# An antibody Fv against a bacterial DNA-binding protein

The target is a bacterial DNA-binding protein: MPGKATNDLPGGLSQPALRALTGAGITRLEDLTRFSETEIKQLHGIGPNALQKLKAALEEKGLSYAEKKSGK

The starting Fv, numbered sequentially along each chain: VH: QVQLVQSGAEVKKPGASVKVSCKASGYTFTDYEISWVRQAPGQGIEWMGWIIPREDFTNYAQKVQGRVTMTTDRSTSTAYMDLRSLRSDDTAVYYCARLGYEIPIYGREYEGPDVWGQGTTVTVSS VL: DVVMTQSPLSLPVTLGQPASISCRSSQSLLHYDGINYLNWFQQRPGQSPRRLIYKASNRASGVPDRFSGSGSGTDFTLKISRVEAEDVGFYYCMQDLQLPYTFGGGTKVEIK

Modelled complex:
Amino acid sequence: MPGKATNDLPGGLSQPALRALTGAGITRLEDLTRFSETEIKQLHGIGPNALQKLKAALEEKGLSYAEKKSGK
Amino acid sequence: QVQLVQSGAEVKKPGASVKVSCKASGYTFTDYEISWVRQAPGQGIEWMGWIIPREDFTNYAQKVQGRVTMTTDRSTSTAYMDLRSLRSDDTAVYYCARLGYEIPIYGREYEGPDVWGQGTTVTVSS
Amino acid sequence: DVVMTQSPLSLPVTLGQPASISCRSSQSLLHYDGINYLNWFQQRPGQSPRRLIYKASNRASGVPDRFSGSGSGTDFTLKISRVEAEDVGFYYCMQDLQLPYTFGGGTKVEIK
């Protein structure tokens, strides 16, 4: 089992964005896969620039957000 | 009341290490980041790094990267800053500070006072 | 790094008169959430810094209402409406939008 995760979030995130992510328990890119993009977008401090950086980082690692809560 | 109480003054020789403590009281220690800054004599304030105690998540200023370690002990609500390989230009007053935000994801409107420790003078001289 | 420039560096004032301190940042401190991540601190002689203003214009708890902050983006001002003897000391602006956190060089307020 991996130990405490190293920080692999993309550089250049603002402190409000970083605080929003860490407050939701997101300290690694892998943690984002537990959330939909819509849930991340709703976090206070996450703006379009942060969303773009997170999306690019996820794609580079072959990861994706969780599926939206729809499809009833 | 919110307080940050730091350890006492230190006199060190070049090449030594110093570990400054910062004991927090009056709030939930794991809800706030702790920053460390320093102020050299007659100079401005320089940020050294921060730690988020809940996550043990740290970020260090580039100038001190590789020489500094910031840790916490949640059982005593105490933050520590360990600066190694001291040089004479590390002579400064070192402060811990709590920044006064709560992360808004939890839907709380929370405005705690921003609190600084009383400072710890570190003198590095041969 | 975000460079924070304060003026004036020294501000002699007469008791009971207003004082104004300017802070300019090299990058906008206005975030997408509509908040300016700009703080003002007071450091009295021989003491640790004390927060006066956060989010550019909000007074911290226990700060007298003669202190006010204003501005947005890159230009910010701290005003003291009537200077009192206890207001002597250094004043610093600080941004907490991006790492590293950076401080202005300080403004020394003194009674002339």

All structures here are computed models of the target with the binder, and all binding outcomes are predictions, not measurements.

## Across the CDR loops

The first mutant has lysine in place of heavy-chain Asn59, in CDR-H2. The starting design, our reference, has no reliable pose, so Asn59 has no known partner. Once lysine is in the sequence, predicted affinity is lower. The mutant's pose is also uncertain, leaving no contacts to explain the drop.

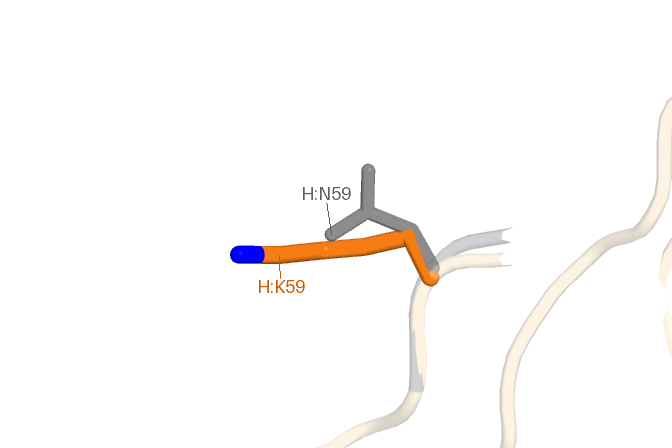
Lysine (orange) in place of heavy-chain Asn59 (gray), with the old binder laid onto the new pose; target residues, blue in the close-ups, are too distant to be drawn. Here and below, any dashes link polar atoms that lie close in one sampled model; some don't hold up in repeat predictions, and the text doesn't count them.

Next is glycine in place of heavy-chain Ile105, a CDR-H3 residue whose contacts are likewise unknown. If we introduce glycine, the model gives looser binding. No dependable pose emerges. Glycine removes a hydrophobic side chain and frees the backbone, and either might matter.

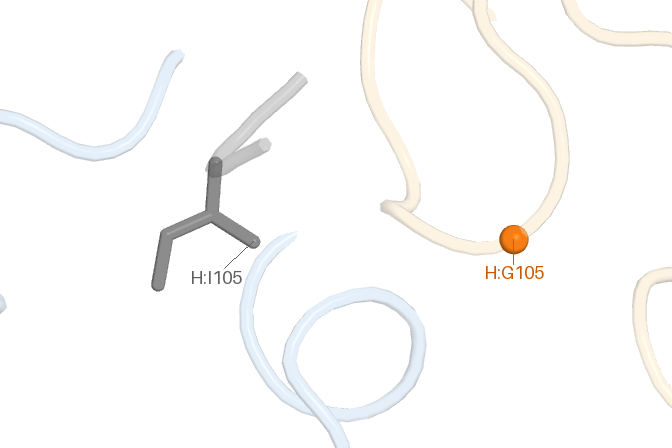
Glycine in place of heavy-chain Ile105, with the old binder laid onto the new pose and no target residue near enough to draw.

In CDR-L1 we try asparagine in place of light-chain Tyr32, which has no assignable contacts yet. The binder with this swap is predicted to underperform the reference. Its placement stays unresolved, so blaming the lost aromatic surface is only a guess.

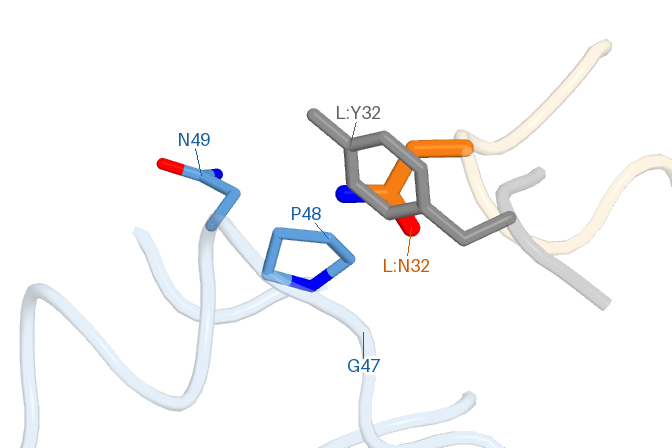
Asparagine in place of light-chain Tyr32, shown with target Gly47, Pro48 and Asn49.

Another mutant has asparagine in place of heavy-chain Ile52, in CDR-H2, again with no known partner. Following this swap, the binder is expected to bind more weakly. A greasy side chain has become polar, but without a firm pose we cannot tie that to any contact. The starting design remains the reference.

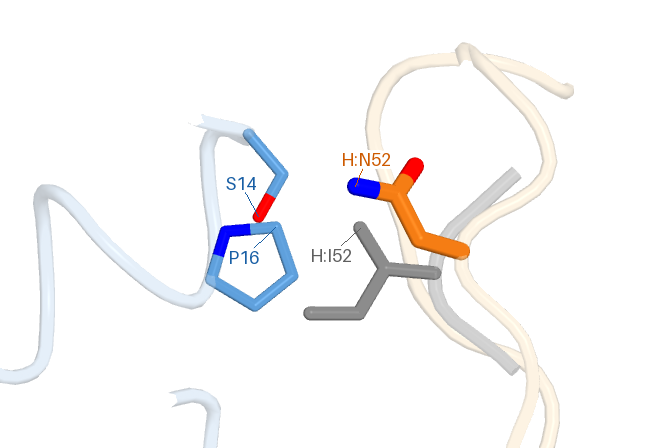
Asparagine in place of heavy-chain Ile52, with the old binder laid onto the new pose and target Ser14 and Pro16 drawn.

## CDR-L3 and CDR-H2

We put leucine in place of light-chain Tyr101, a CDR-L3 residue with no defined contacts. Should this swap be adopted, the target is predicted to be held more tightly. The complex now has a credible pose, with Leu101 resting against target Gln15. The smaller, nonpolar side chain may leave room for the target's helix to settle in. This mutant becomes the reference.

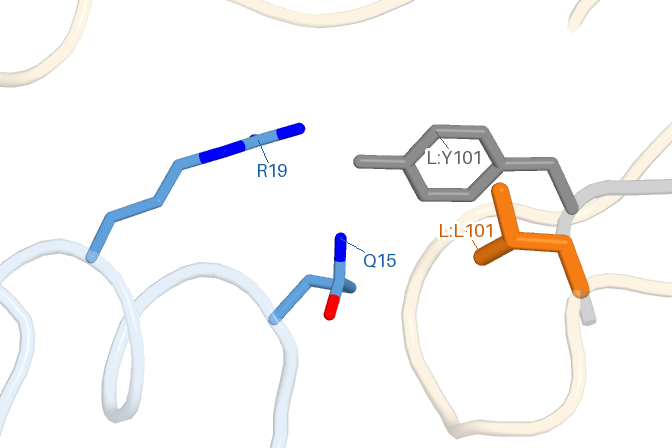
Leucine in place of light-chain Tyr101, shown with target Gln15 and Arg19.

Now comes serine in place of heavy-chain Asn59, which in the new reference just grazes target Asn7. Once serine is in, computed affinity is lower. The pose becomes uncertain again. Asparagine may suit this spot in length and polarity better than serine or lysine, though so faint a contact explains little. Asn59 stays.

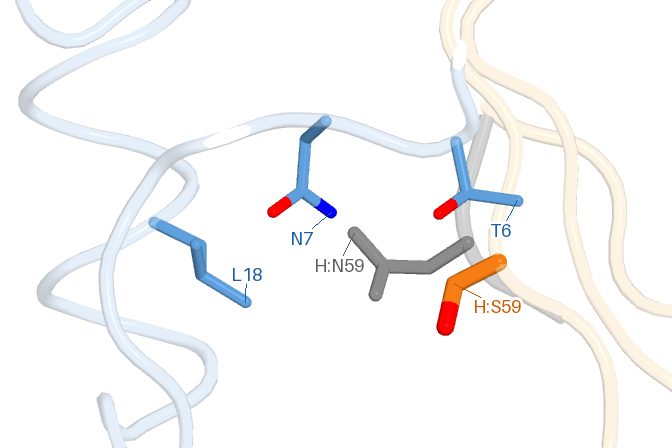
Serine in place of heavy-chain Asn59, shown with target Thr6, Asn7 and Leu18.

Also in CDR-H2, we try phenylalanine in place of heavy-chain Glu55, which lies against target Thr27. If we introduce it, we see tighter binding in the model. Phe55 keeps Thr27 and extends over target Thr22 and Gly25. Threonine methyl groups and the exposed backbone of a glycine probably suit a flat, nonpolar ring better than a carboxylate. The reference now carries heavy-chain Phe55 along with light-chain Leu101.

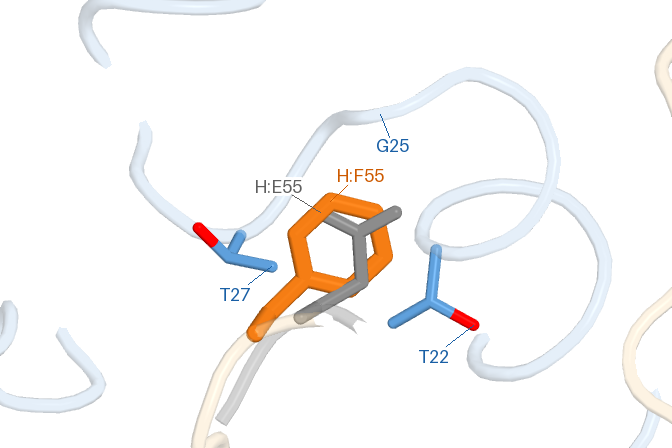
Phenylalanine in place of heavy-chain Glu55, shown with target Thr22, Gly25 and Thr27.

## Around target Gln15

This mutant has serine in place of light-chain Asp96, a CDR-L3 residue that brushes target Gln15 and Arg19. The binder with serine falls short of the reference in the prediction. Ser96 makes only glancing contact with target Gln15 and Pro16. Light-chain His31 gains a hydrogen bond to the backbone of target Gly45, but light-chain Leu101 comes away from Gln15. Removing a negative charge near Arg19 is a plausible cost, and we keep Asp96.

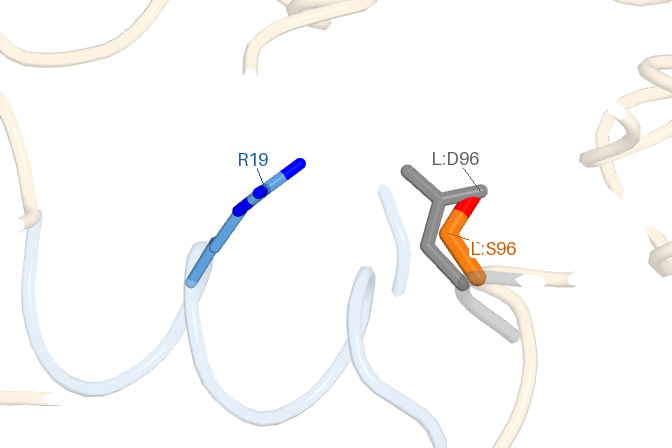
Serine in place of light-chain Asp96, shown with target Arg19.

Next we put valine in place of heavy-chain Trp50, in CDR-H2, where the indole both lies against target Gln15 and hydrogen-bonds to it. Following the swap, modelled binding is weaker. Val50 makes no lasting contact, and a hydrogen bond that the reference forms between heavy-chain Asn59 and target Asn7 disappears. Valine has neither the reach nor the side-chain donor of tryptophan, which likely leaves Gln15 poorly supported. Trp50 stays.

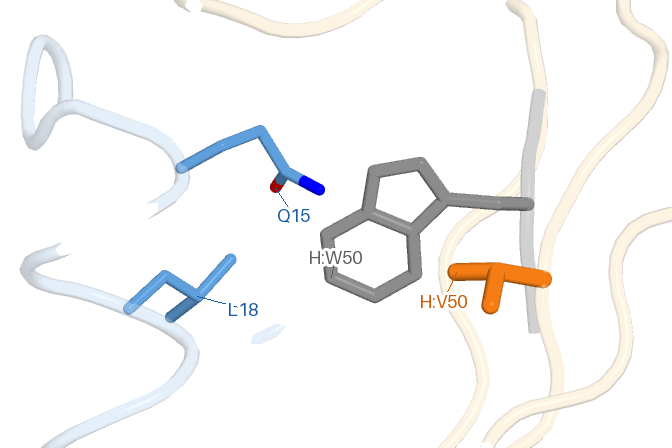
Valine in place of heavy-chain Trp50, shown with target Gln15 and Leu18.

Back in CDR-L3, we try serine in place of light-chain Leu97. The leucine's backbone hydrogen-bonds to that of target Gln15, and the residue also sits against target Pro16. Should serine be adopted, the target is expected to be held more weakly.

The backbone bond survives, but the Pro16 contact does not. Heavy-chain Trp50 lets go of Gln15 and heavy-chain Asn59 loses its bond to Asn7, although heavy-chain Tyr110 now meets target Arg19. Leucine against the proline ring seems to steady the wider interface, so it is retained.

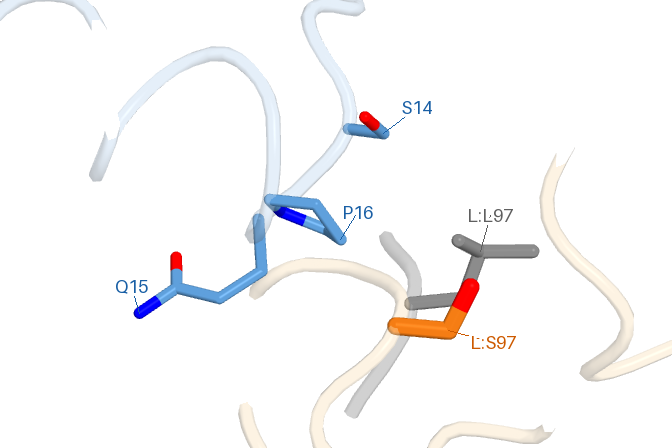
Serine in place of light-chain Leu97, shown with target Ser14, Gln15 and Pro16.

## Target Thr22, Gly25 and Thr27

Here we put asparagine in place of heavy-chain Phe55, whose ring spans target Thr22, Gly25 and Thr27. Once asparagine is in the sequence, predicted affinity is lower. Asn55 reaches only Thr27, much as the original glutamate does. Heavy-chain Glu33 gains a hydrogen bond to target Gln15, but light-chain Leu99 and Leu101 slip off that residue and the bond from heavy-chain Asn59 to target Asn7 is lost. A small amide apparently cannot cover this patch, and Phe55 stays.

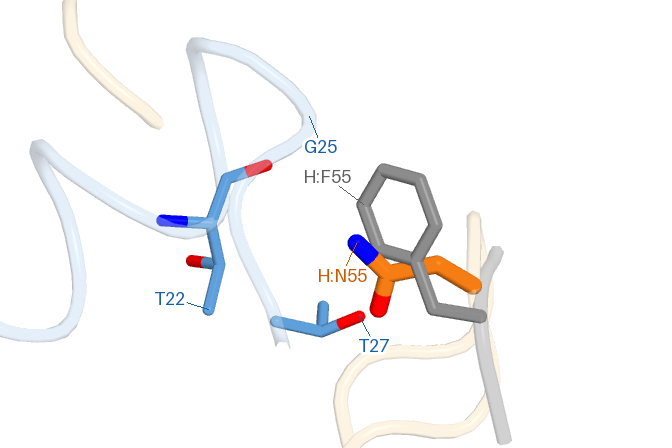
Asparagine in place of heavy-chain Phe55, shown with target Thr22, Gly25 and Thr27.

We also try aspartate in place of heavy-chain Phe55, against the same patch. If we introduce it, the computed result is looser binding. Asp55 holds no steady contact with the target, and heavy-chain Asn59 again loses its bond to Asn7. Glutamate, asparagine and aspartate all trail phenylalanine, which suggests a need for nonpolar surface, since merely removing the charge falls short. The reference is unchanged.

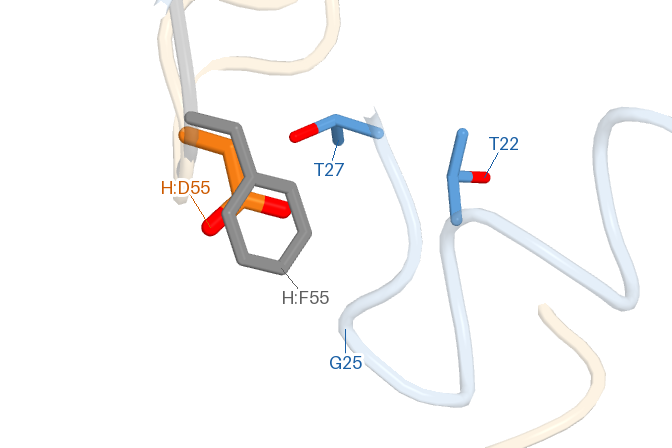
Aspartate in place of heavy-chain Phe55, shown with target Thr22, Gly25 and Thr27.

## Near target Pro16 and Arg19

In CDR-L1 we put tyrosine in place of light-chain His31, which rests on target Pro16. The binder with tyrosine is predicted to outbind the reference by a wide margin. Tyr31 keeps Pro16, adds packing against target Ser14 and Gly45, and hydrogen-bonds to Ser14 and the Gly45 backbone. Heavy-chain Glu33 also gains a hydrogen bond to target Gln15.

The longer, hydroxyl-tipped side chain appears to bridge two stretches of the target, the start of the Gln15 helix and the Gly45 loop. This mutant becomes the reference.

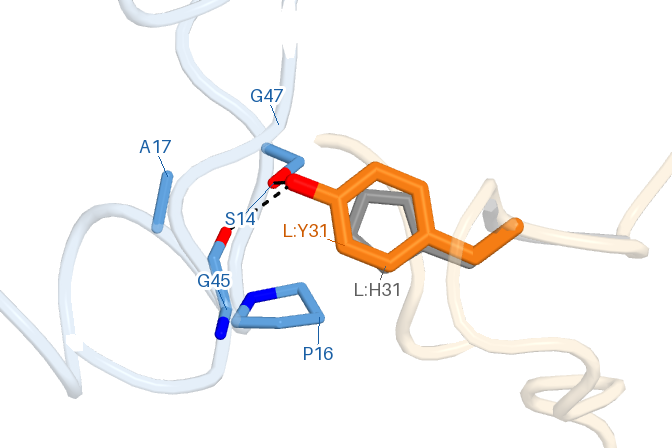
Tyrosine in place of light-chain His31, shown with target Ser14, Pro16, Ala17, Gly45 and Gly47.

Next is threonine in place of light-chain Asp96, which in this reference forms a salt bridge with target Arg19. Following the swap, the binder is computed to bind more weakly. Thr96 only skims target Gln15 and Pro16. Heavy-chain Glu33 loses its own salt bridge to Arg19, while heavy-chain Tyr110 gains contact with Gln15. Neither serine nor threonine replaces aspartate here, which points to the charge as the useful feature. Asp96 stays.

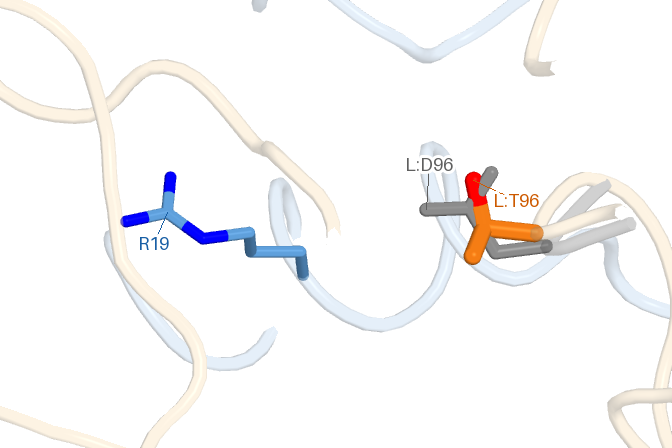
Threonine in place of light-chain Asp96, shown with target Arg19.

In CDR-H3 we try asparagine in place of heavy-chain Tyr101, which has only marginal contact with target Arg19. Should it be adopted, the target is predicted to be held about equally tightly. Asn101 touches Arg19 just as lightly, so this side chain probably contributes little. The swap is not carried forward.

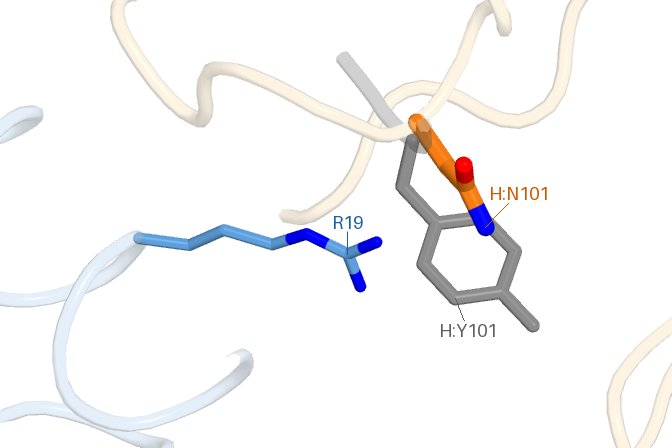
Asparagine in place of heavy-chain Tyr101, shown with target Arg19.

## What the target wants from a binder

The best design combines heavy-chain Phe55 with light-chain Tyr31 and Leu101. It is predicted to bind far better than the starting design, and its modelled interface is well defined.

Its sequence is: VH: QVQLVQSGAEVKKPGASVKVSCKASGYTFTDYEISWVRQAPGQGIEWMGWIIPRFDFTNYAQKVQGRVTMTTDRSTSTAYMDLRSLRSDDTAVYYCARLGYEIPIYGREYEGPDVWGQGTTVTVSS VL: DVVMTQSPLSLPVTLGQPASISCRSSQSLLYYDGINYLNWFQQRPGQSPRRLIYKASNRASGVPDRFSGSGSGTDFTLKISRVEAEDVGFYYCMQDLQLPLTFGGGTKVEIK

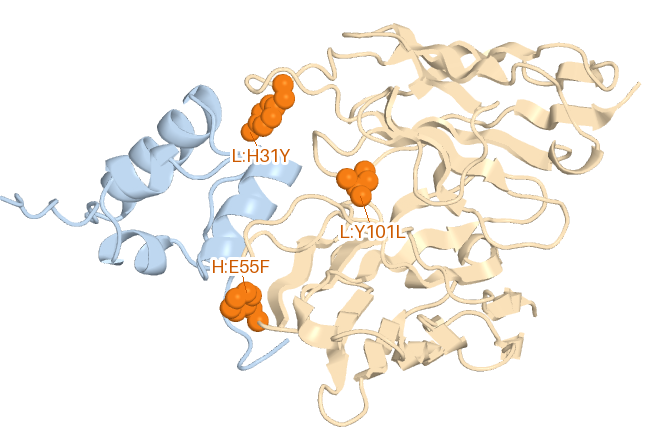
The whole final complex, with the target pale blue, the binder pale orange and the side chains that differ from the start as orange spheres.

The predictions favor a binder centered on the target helix bearing Gln15, Pro16, Leu18 and Arg19. Gln15 takes both packing and hydrogen bonds, from heavy-chain Trp50 and Glu33, light-chain Leu101 and the backbone of light-chain Leu97. Pro16 suits hydrophobic or aromatic neighbors, here light-chain Leu97, Tyr31 and Tyr37, while light-chain Leu99 joins Trp50 against Leu18. Arg19 pairs with acidic side chains at light-chain 96 and heavy-chain 33. Glu33, Tyr37 and Leu99 are never swapped, so their roles rest on modelled contacts alone.

On one flank, the models favor nonpolar cover. Heavy-chain Phe55 and Phe57 share target Thr27, with Phe55 also on Gly25, while Phe57 and heavy-chain Ile52 cover Thr22. Heavy-chain Ile105 meets target Gly23. On the other flank, they favor rings that can also hydrogen-bond: light-chain Tyr31 links target Ser14 to Gly45, and light-chain Tyr32 lies along the target from Gly45 to Pro48, bonding to its backbone. Light-chain Asp33 adds a hydrogen bond to target His44.

The predictions argue against polar or acidic side chains at heavy-chain 55, neutral hydroxyl side chains at light-chain 96, and tyrosine at light-chain 101. They also disfavor the smaller or more polar replacements tried for heavy-chain Trp50, Ile52 and Ile105 and light-chain Tyr32 and Leu97, though the Ile52, Ile105 and Tyr32 results come from uncertain poses. Heavy-chain Asn59 is preferred to lysine or serine, despite having no clear contact in the final model. Heavy-chain position 101 tolerates either tyrosine or asparagine.